Interviewer: The target is the PapB/FocB family fimbrial expression transcriptional regulator from Escherichia coli.

Target sequence: MCKDDTKCCPKINSNELYPGGVDEKHFLLLVSIAPIYSVNVYKSLRAYFVEGRSRRYICDNYKINNGYLTVSINKINNLHRSLIRILRYYV

Starting nanobody, numbered sequentially like the target: QVQLVESGGGLVQAGGSLRLSCAASGSISYILFMGWYRQAPGKQRELVAAINIAGLPDYADSVKGRFTISRDNAKNTVYLQMNSLKPGDTAVYYCNLLGVSDSDASEYWGQGTQVTVSS

This is the structural model for those sequences.
């Protein structure tokens, strides 16, 4: 039932970013802070957060194992949570 | 609009060196990676080298120890020093940028520059 852009996307201030629920420019800003050194890891995370691909698809189509993919996803979500907590000091 | 301008390709003898450069221009907020891919006839385009926003390089195994990527952040320019060139390095080299601009696109490509290594 995702016919409205505002209803399809998780709230920016939620504590977790869902697969496929992250806008492209939002994702790029997160990884600019992260940072990610490997292009393969960057593309794996983009497939997860922006494109909404399954973990199985990503492991099969990119050279990344599930354990490292999980660590990388957690890195992005931990950054997201930190940004939510400090936002009040900048707005 | 992001534009990528490559230079430095050409013909070189095996064992020789070339230096590629790529300058990015346009409305760019952040550059996450800049670097090069290459494509030989009948082959898939493959990553050669990239450098991230923090200056950390990512090299293909086939070029490690021979190629060095570096970045001039003030000029949004990336350089690829290619030493000990082999005939197998012959390809069109494409500059690539992953980043944030005014558009929705996150990935940009140059027009390519030919590198030919003769034996």
């Amino acid at each position: 039932m995702c016919k409205d852009d505002t209803k399809c996307c998780p709230k920016i201030n939620s504590n977790e970013l869902y697969p496929g629920g992250v806008d492209e420019k939002h994702f790029l800003l997160l990884v600019s802070i992260a940072p990610i050194y490997s292009v393969n890891v960057y593309k794996s995370l983009r497939a997860y957060f922006v494109e909404g691909r399954s973990r199985r698809y990503i492991c099969d189509n990119y050279k990344i194992n599930n354990g490292y993919l999980t660590v990388s996803i957690n890195k992005i979500n931990n950054l997201h949570r930190s940004l939510i907590r400090i936002l009040r000091y900048y707005v | 609009q992001v534009q990528l301008v490559e230079s430095g390709g050409g013909l070189v003898q095996a064992g020789g060196s070339l230096r590629l450069s790529c300058a990015a221009s346009g409305s760019i907020s952040y550059i996450l990676f800049m670097g090069w891919y290459r494509q030989a006839p009948g082959k898939q385009r493959e990553l050669v080298a990239a450098i991230n926003i923090a200056g950390l390089p990512d090299y293909a195994d086939s070029v490690k120890g021979r190629f060095t990527i570096s970045r001039d952040n003030a000029k949004n320019t990336v350089y690829l020093q290619m030493n000990s060139l082999k005939p197998g390095d012959t390809a069109v080299y494409y500059c690539n940028l992953l980043g944030v601009s005014d558009s929705d696109a996150s990935e940009y490509w140059g027009q390519g520059t030919q590198v030919t290594v003769s034996s």

Designer: Every structure and every verdict on binding here is predicted rather than measured.

Interviewer: What does Y30R, in the binder's CDR1, do?

Designer: It is computed to be neutral. Tyrosine rests against target L29, whereas arginine lies against target S32 and hydrogen-bonds to its backbone, apparently an even trade. The starting design stays.

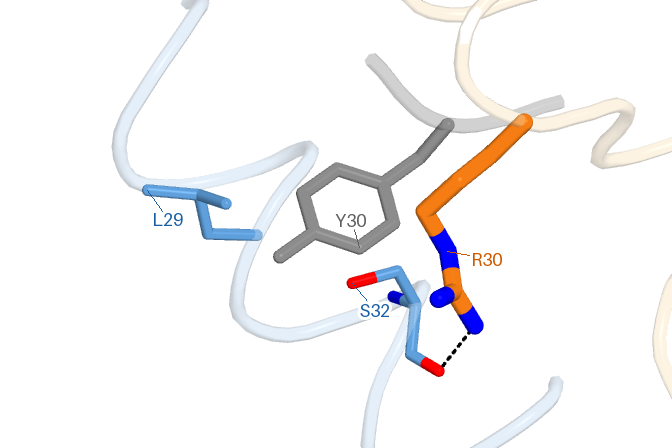
Y30R near target L29 and S32, with the old side chain gray, the new one orange and target residues blue. Here and below, any dashes link polar atoms that lie close in one sampled model; the text goes by what most predictions agree on, which may be fewer bonds.

Interviewer: And N52A, in CDR2?

Designer: That is computed to be unfavorable. Asparagine hydrogen-bonds to the backbone of target I36 and leans on target Y37. The variant cannot be placed reliably, but alanine's inability to make that bond is a plausible cause.

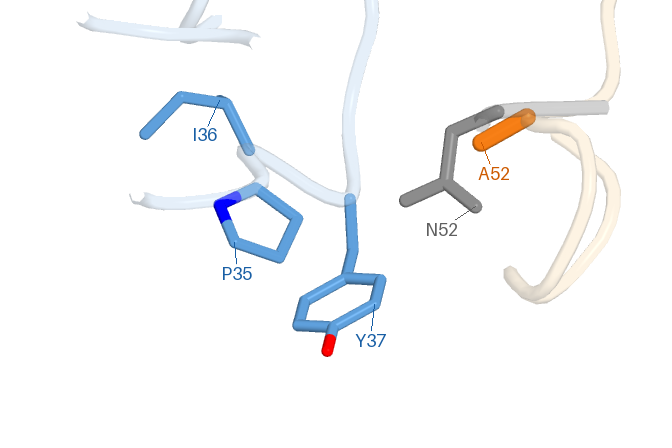
N52A near target P35, I36 and Y37.

Interviewer: How about L98F+S101R, in CDR3?

Designer: The pair is computed to be unfavorable. Leucine sits against target Y42, while serine only grazes target K25. The new arrangement is uncertain, and neither replacement can be singled out.

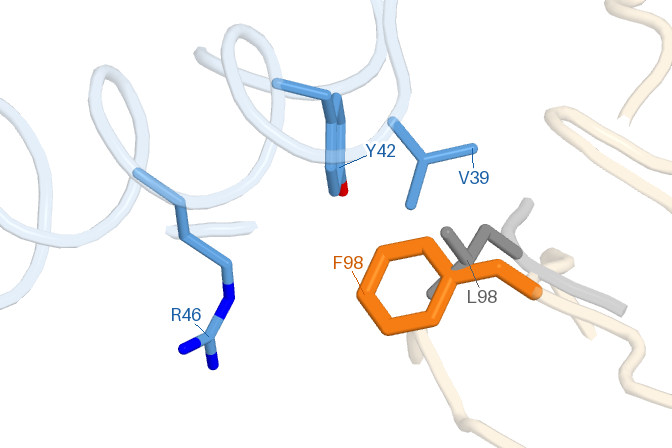
L98F near target V39, Y42 and R46.

Interviewer: What about N52Y+S103E, spanning CDR2 and CDR3?

Designer: This computes as unfavorable. It puts at risk asparagine's bond to target I36 and the bond from serine's backbone to target K25. Tyrosine may be too bulky here, though there is no dependable structure to show it.

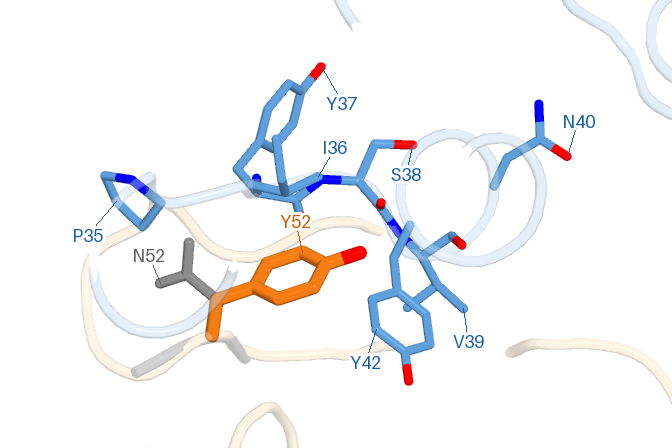
N52Y laid onto the earlier design's pose, near target P35, I36, Y37 and V39.

Interviewer: And S103E alone?

Designer: It is computed to make no real difference. The bond to target K25 fades to a light touch, and binder A105 takes over from S106 against target L28. That suggests N52Y causes the previous setback.

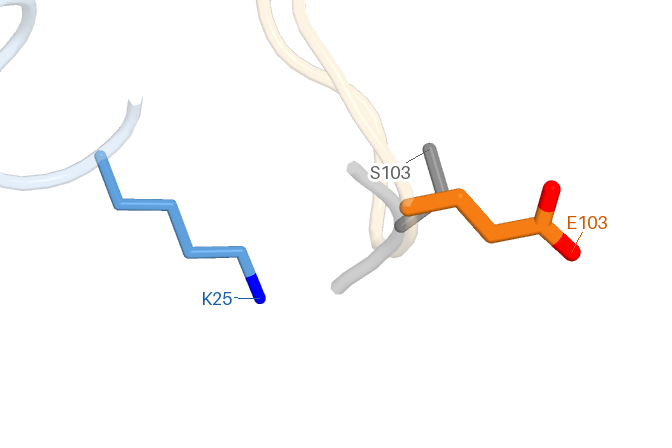
S103E near target K25.

Interviewer: What happens with Y30M+S106Y, in CDR1 and CDR3?

Designer: Together they are computed to be neutral, so the starting design stands. Position 30 moves from target L29 to S32. Position 106 loses its hydrogen bond to target E24 and most of its contact with target L28, so these look dispensable.

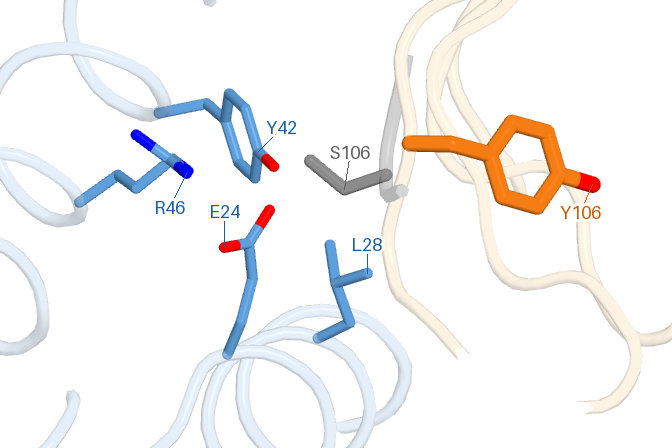
S106Y near target E24, L28, Y42 and R46.

Interviewer: How about I53S+S103G, in CDR2 and CDR3?

Designer: This variant is computed to be favorable and becomes the best design so far. Position 53 goes from brushing target S32 to brushing P35, and glycine gives up the bond to target K25. Elsewhere, binder Y30 bonds to target S32's backbone, and binder P57 and D58 engage target Y37. The benefit may be indirect, and neither replacement can claim it alone.

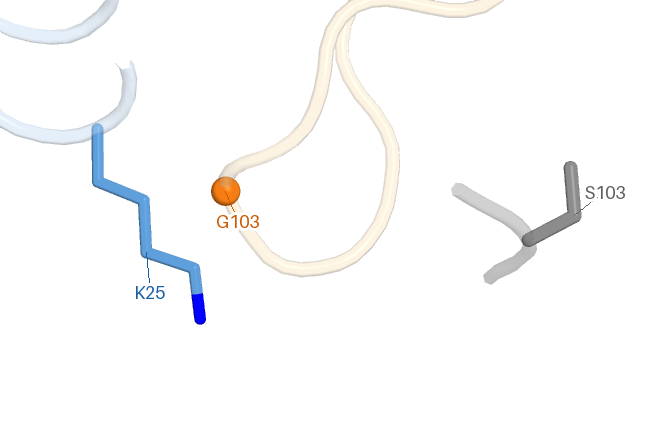
S103G near target K25, with the old binder laid onto the new pose.

Interviewer: From there, what does G103Y do?

Designer: It is computed to be unfavorable. Glycine skims target K25 and L28, tyrosine only K25. Despite gains elsewhere, binder V100 leaves target L28, and binder P57 and D58 lose their hold on target Y37. Perhaps the loop settles better with flexible glycine.

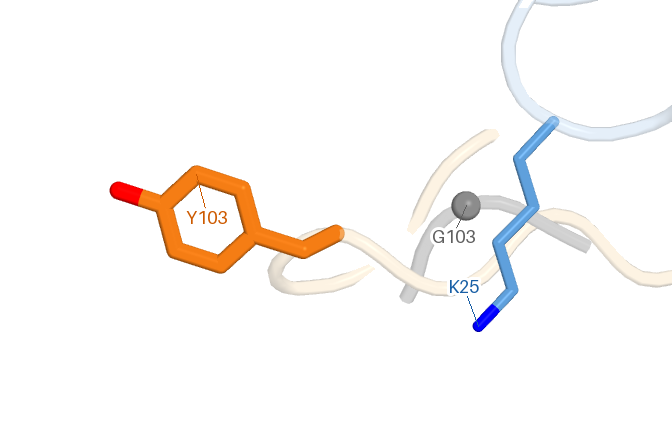
G103Y near target K25.

Interviewer: And G103R?

Designer: Arginine also computes as unfavorable. It hardly reaches target K25, and the contacts don't explain the decline. Glycine stays.

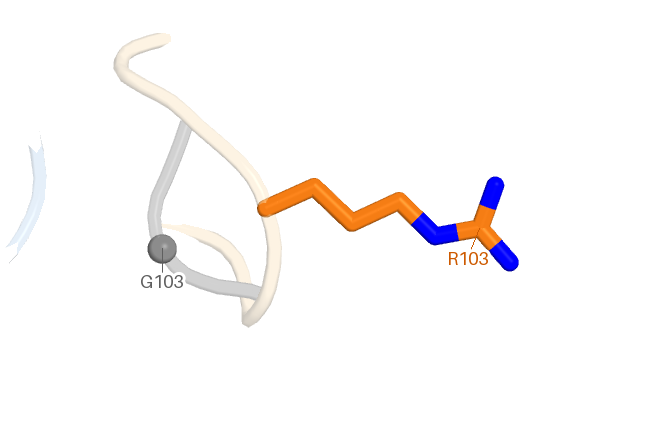
G103R, with the old binder laid onto the new pose.

Interviewer: What does Y30R do in this background?

Designer: Again the computed effect is neutral, and it is not kept. Arginine retains tyrosine's bond to target S32's backbone but lies less snugly there. The binder shifts, and its N52 bonds to the backbone of target Y37 instead of I36.

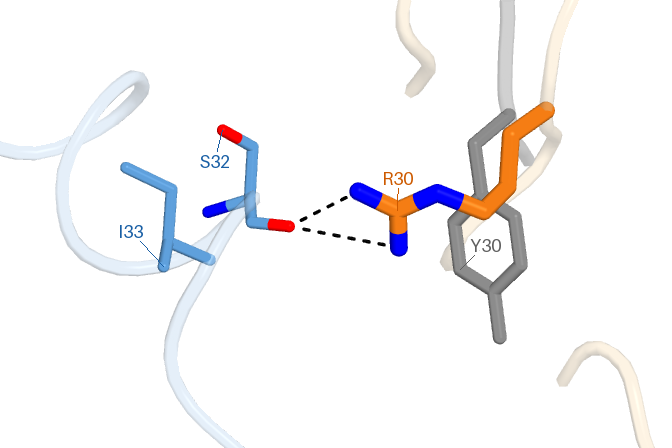
Y30R near target S32 and I33, with the old binder laid onto the new pose.

Interviewer: What about D104R, in CDR3?

Designer: It is computed to be favorable and is carried forward. Aspartate grazes target K25 and L28, arginine target E24 and L28. The backbone of binder A105 gains a bond to target E24, and binder E107 forms a salt bridge with target K43. A positive charge may suit the neighborhood of that acidic E24.

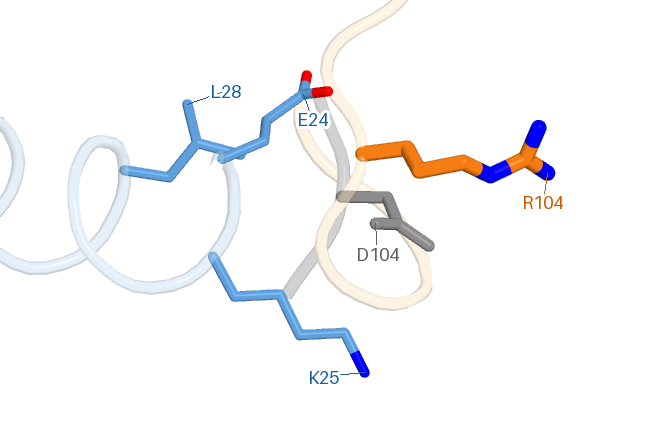
D104R near target E24, K25 and L28.

Interviewer: And L32A+A50H, in CDR1 and CDR2?

Designer: That combination is computed to be strongly unfavorable. Leucine lies against target Y42, and binder A50 just reaches target V39. Lost hydrophobic contact or crowding by histidine could be responsible, but the variant's placement is too uncertain to tell.

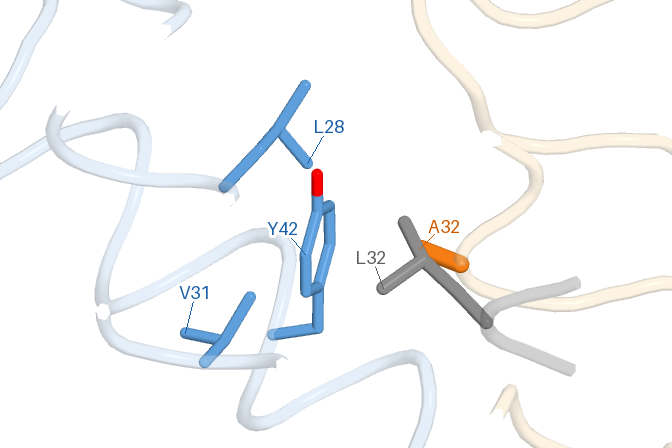
L32A near target L28, V31 and Y42.

Interviewer: How does D58W, in CDR2, fare?

Designer: Computed to be favorable, it joins the best design so far. Both side chains contact target Y37, but tryptophan's broad ring probably suits that aromatic partner better. The binder shifts: its A50 also meets target Y37, its L32 meets target V31 and S32, and its N52 releases target I36.

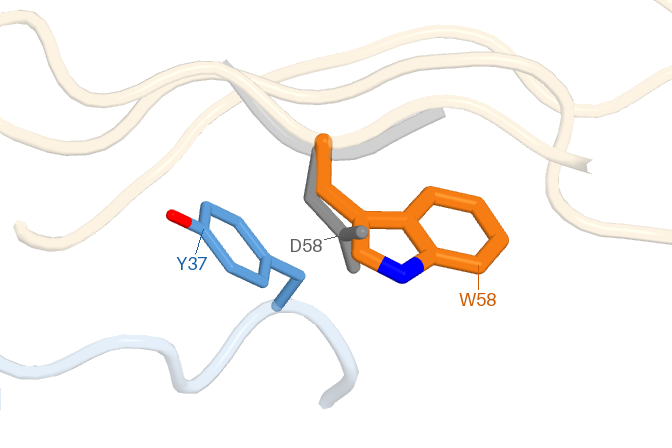
D58W near target Y37, with the old binder laid onto the new pose.

Interviewer: What about Y30F+N52E?

Designer: The computed result is strongly unfavorable. By now binder Y30 only skims target L28, while binder N52 bonds to target A34's backbone and rests on target Y37. No trustworthy structure emerges. I suspect the longer, charged glutamate, but the pair doesn't isolate it.

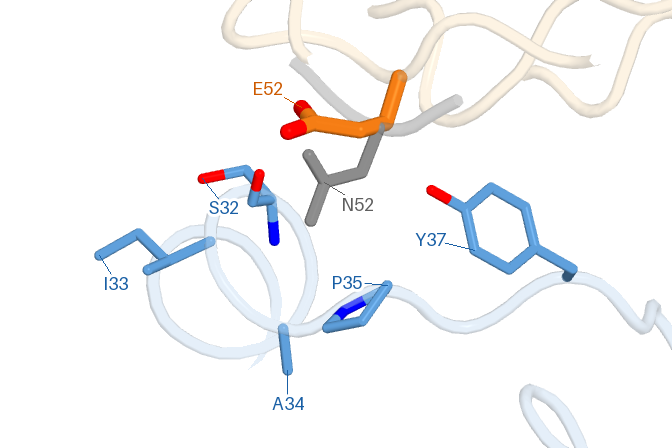
N52E near target S32, I33, A34, P35 and Y37.

Interviewer: And S53G+L98R?

Designer: These too are computed to be strongly unfavorable. Serine now bonds to target S32's backbone through both its own backbone and its side chain, and leucine covers target V39 and Y42. Removing the hydroxyl or putting charge on a hydrophobic patch could each hurt, though the new contacts are unresolved.

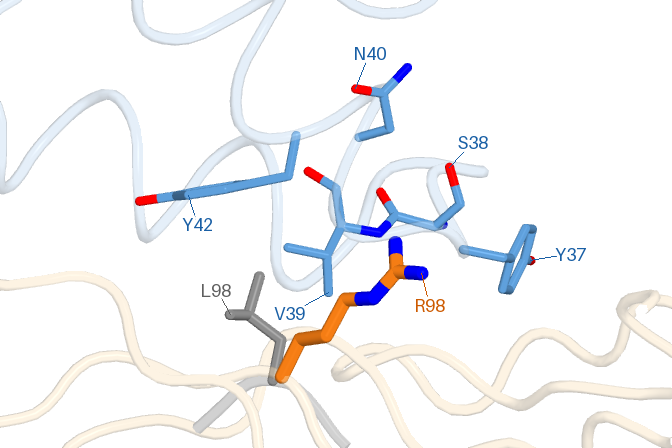
L98R laid onto the earlier design's pose, near target Y37, V39 and Y42.

Interviewer: What does A105E, in CDR3, do?

Designer: It computes as unfavorable. Glutamate keeps alanine's contact with target Y42 and adds a salt bridge to target R46, but comes close to target E24. That repulsion, along with a lost backbone bond between binder S53 and target S32, may outweigh the bridge.

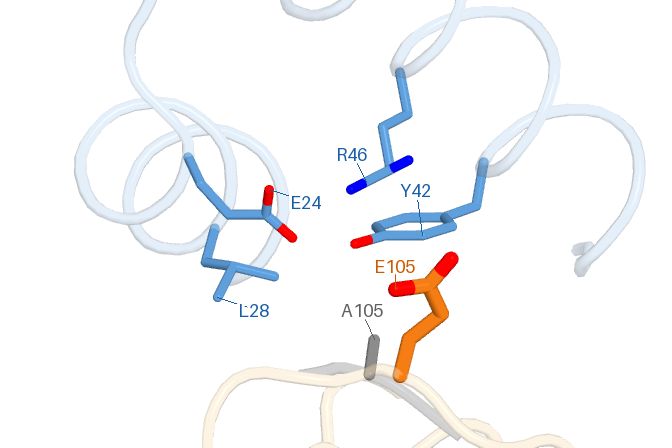
A105E near target E24, L28, Y42 and R46.

Interviewer: How about L32N?

Designer: That replacement is computed to be unfavorable. Leucine nestles against target L28, V31 and S32. Asparagine still meets the latter two and bonds to the backbones of target L28 and S32. Those bonds presumably fail to repay the cost of pulling a polar group out of water.

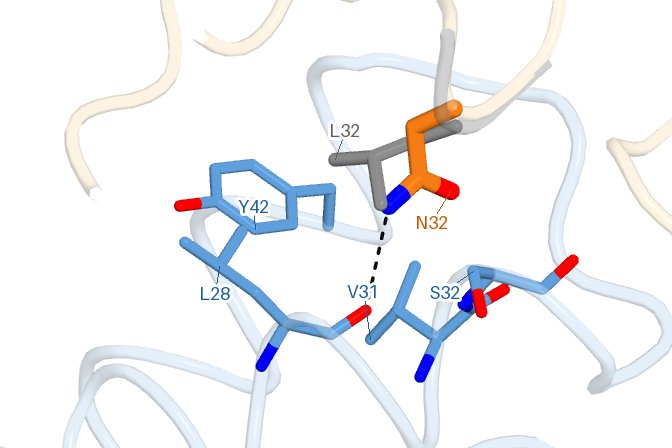
L32N near target L28, V31, S32 and Y42.

Interviewer: And N52H?

Designer: Histidine is computed to be strongly unfavorable. It bonds to the backbone of target V31 instead of A34 and spreads across target S32, P35, I36 and Y37, while binder S53 loses its backbone-to-backbone bond with target S32. The larger ring seems to disturb a close fit.

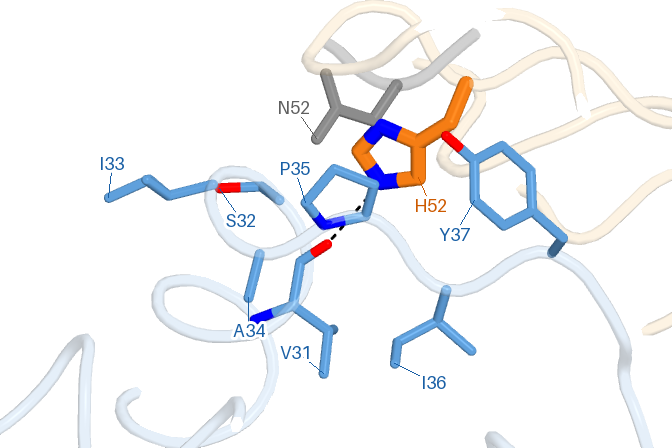
N52H near target residues V31 through Y37.

Interviewer: Which design is best overall?

Designer: The one with I53S+D58W+S103G+D104R. It is computed to be far more favorable than the start, with moderate confidence in its predicted interface.

Its sequence: QVQLVESGGGLVQAGGSLRLSCAASGSISYILFMGWYRQAPGKQRELVAAINSAGLPWYADSVKGRFTISRDNAKNTVYLQMNSLKPGDTAVYYCNLLGVSDGRASEYWGQGTQVTVSS

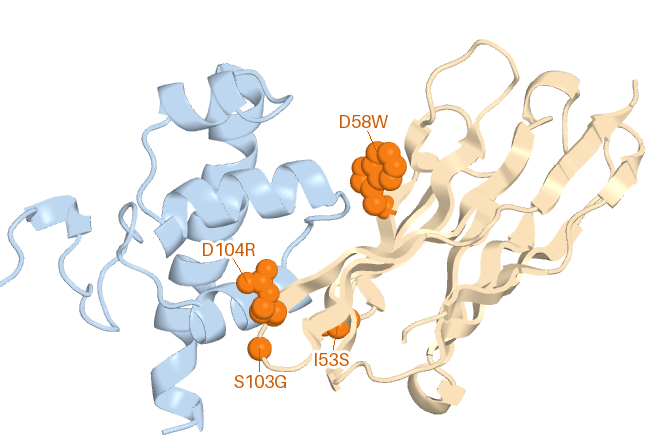
The whole final complex, with the target pale blue, the binder pale orange and side chains that differ from the start as orange spheres.

Interviewer: What does this target want from a binder?

Designer: The predictions favor surrounding Y37 in the target's loop with binder F33, L47, A50 and a large aromatic at 58. They favor small polar side chains against the target's backbone: binder N52 at target A34, and binder S53 at target S32. Every variant replacing N52 fares worse.

On the target's helices they favor hydrophobic partners: binder L32 and V100 at target L28, and binder L98 at target V39 and Y42. In CDR3 they prefer glycine at 103 and arginine at 104, although neither makes much contact, while binder position 30 looks tolerant.

They argue against bulk at binder positions 52 and 103, a polar residue at 32 and an acid at 105, even where the replacement adds hydrogen bonds or a salt bridge.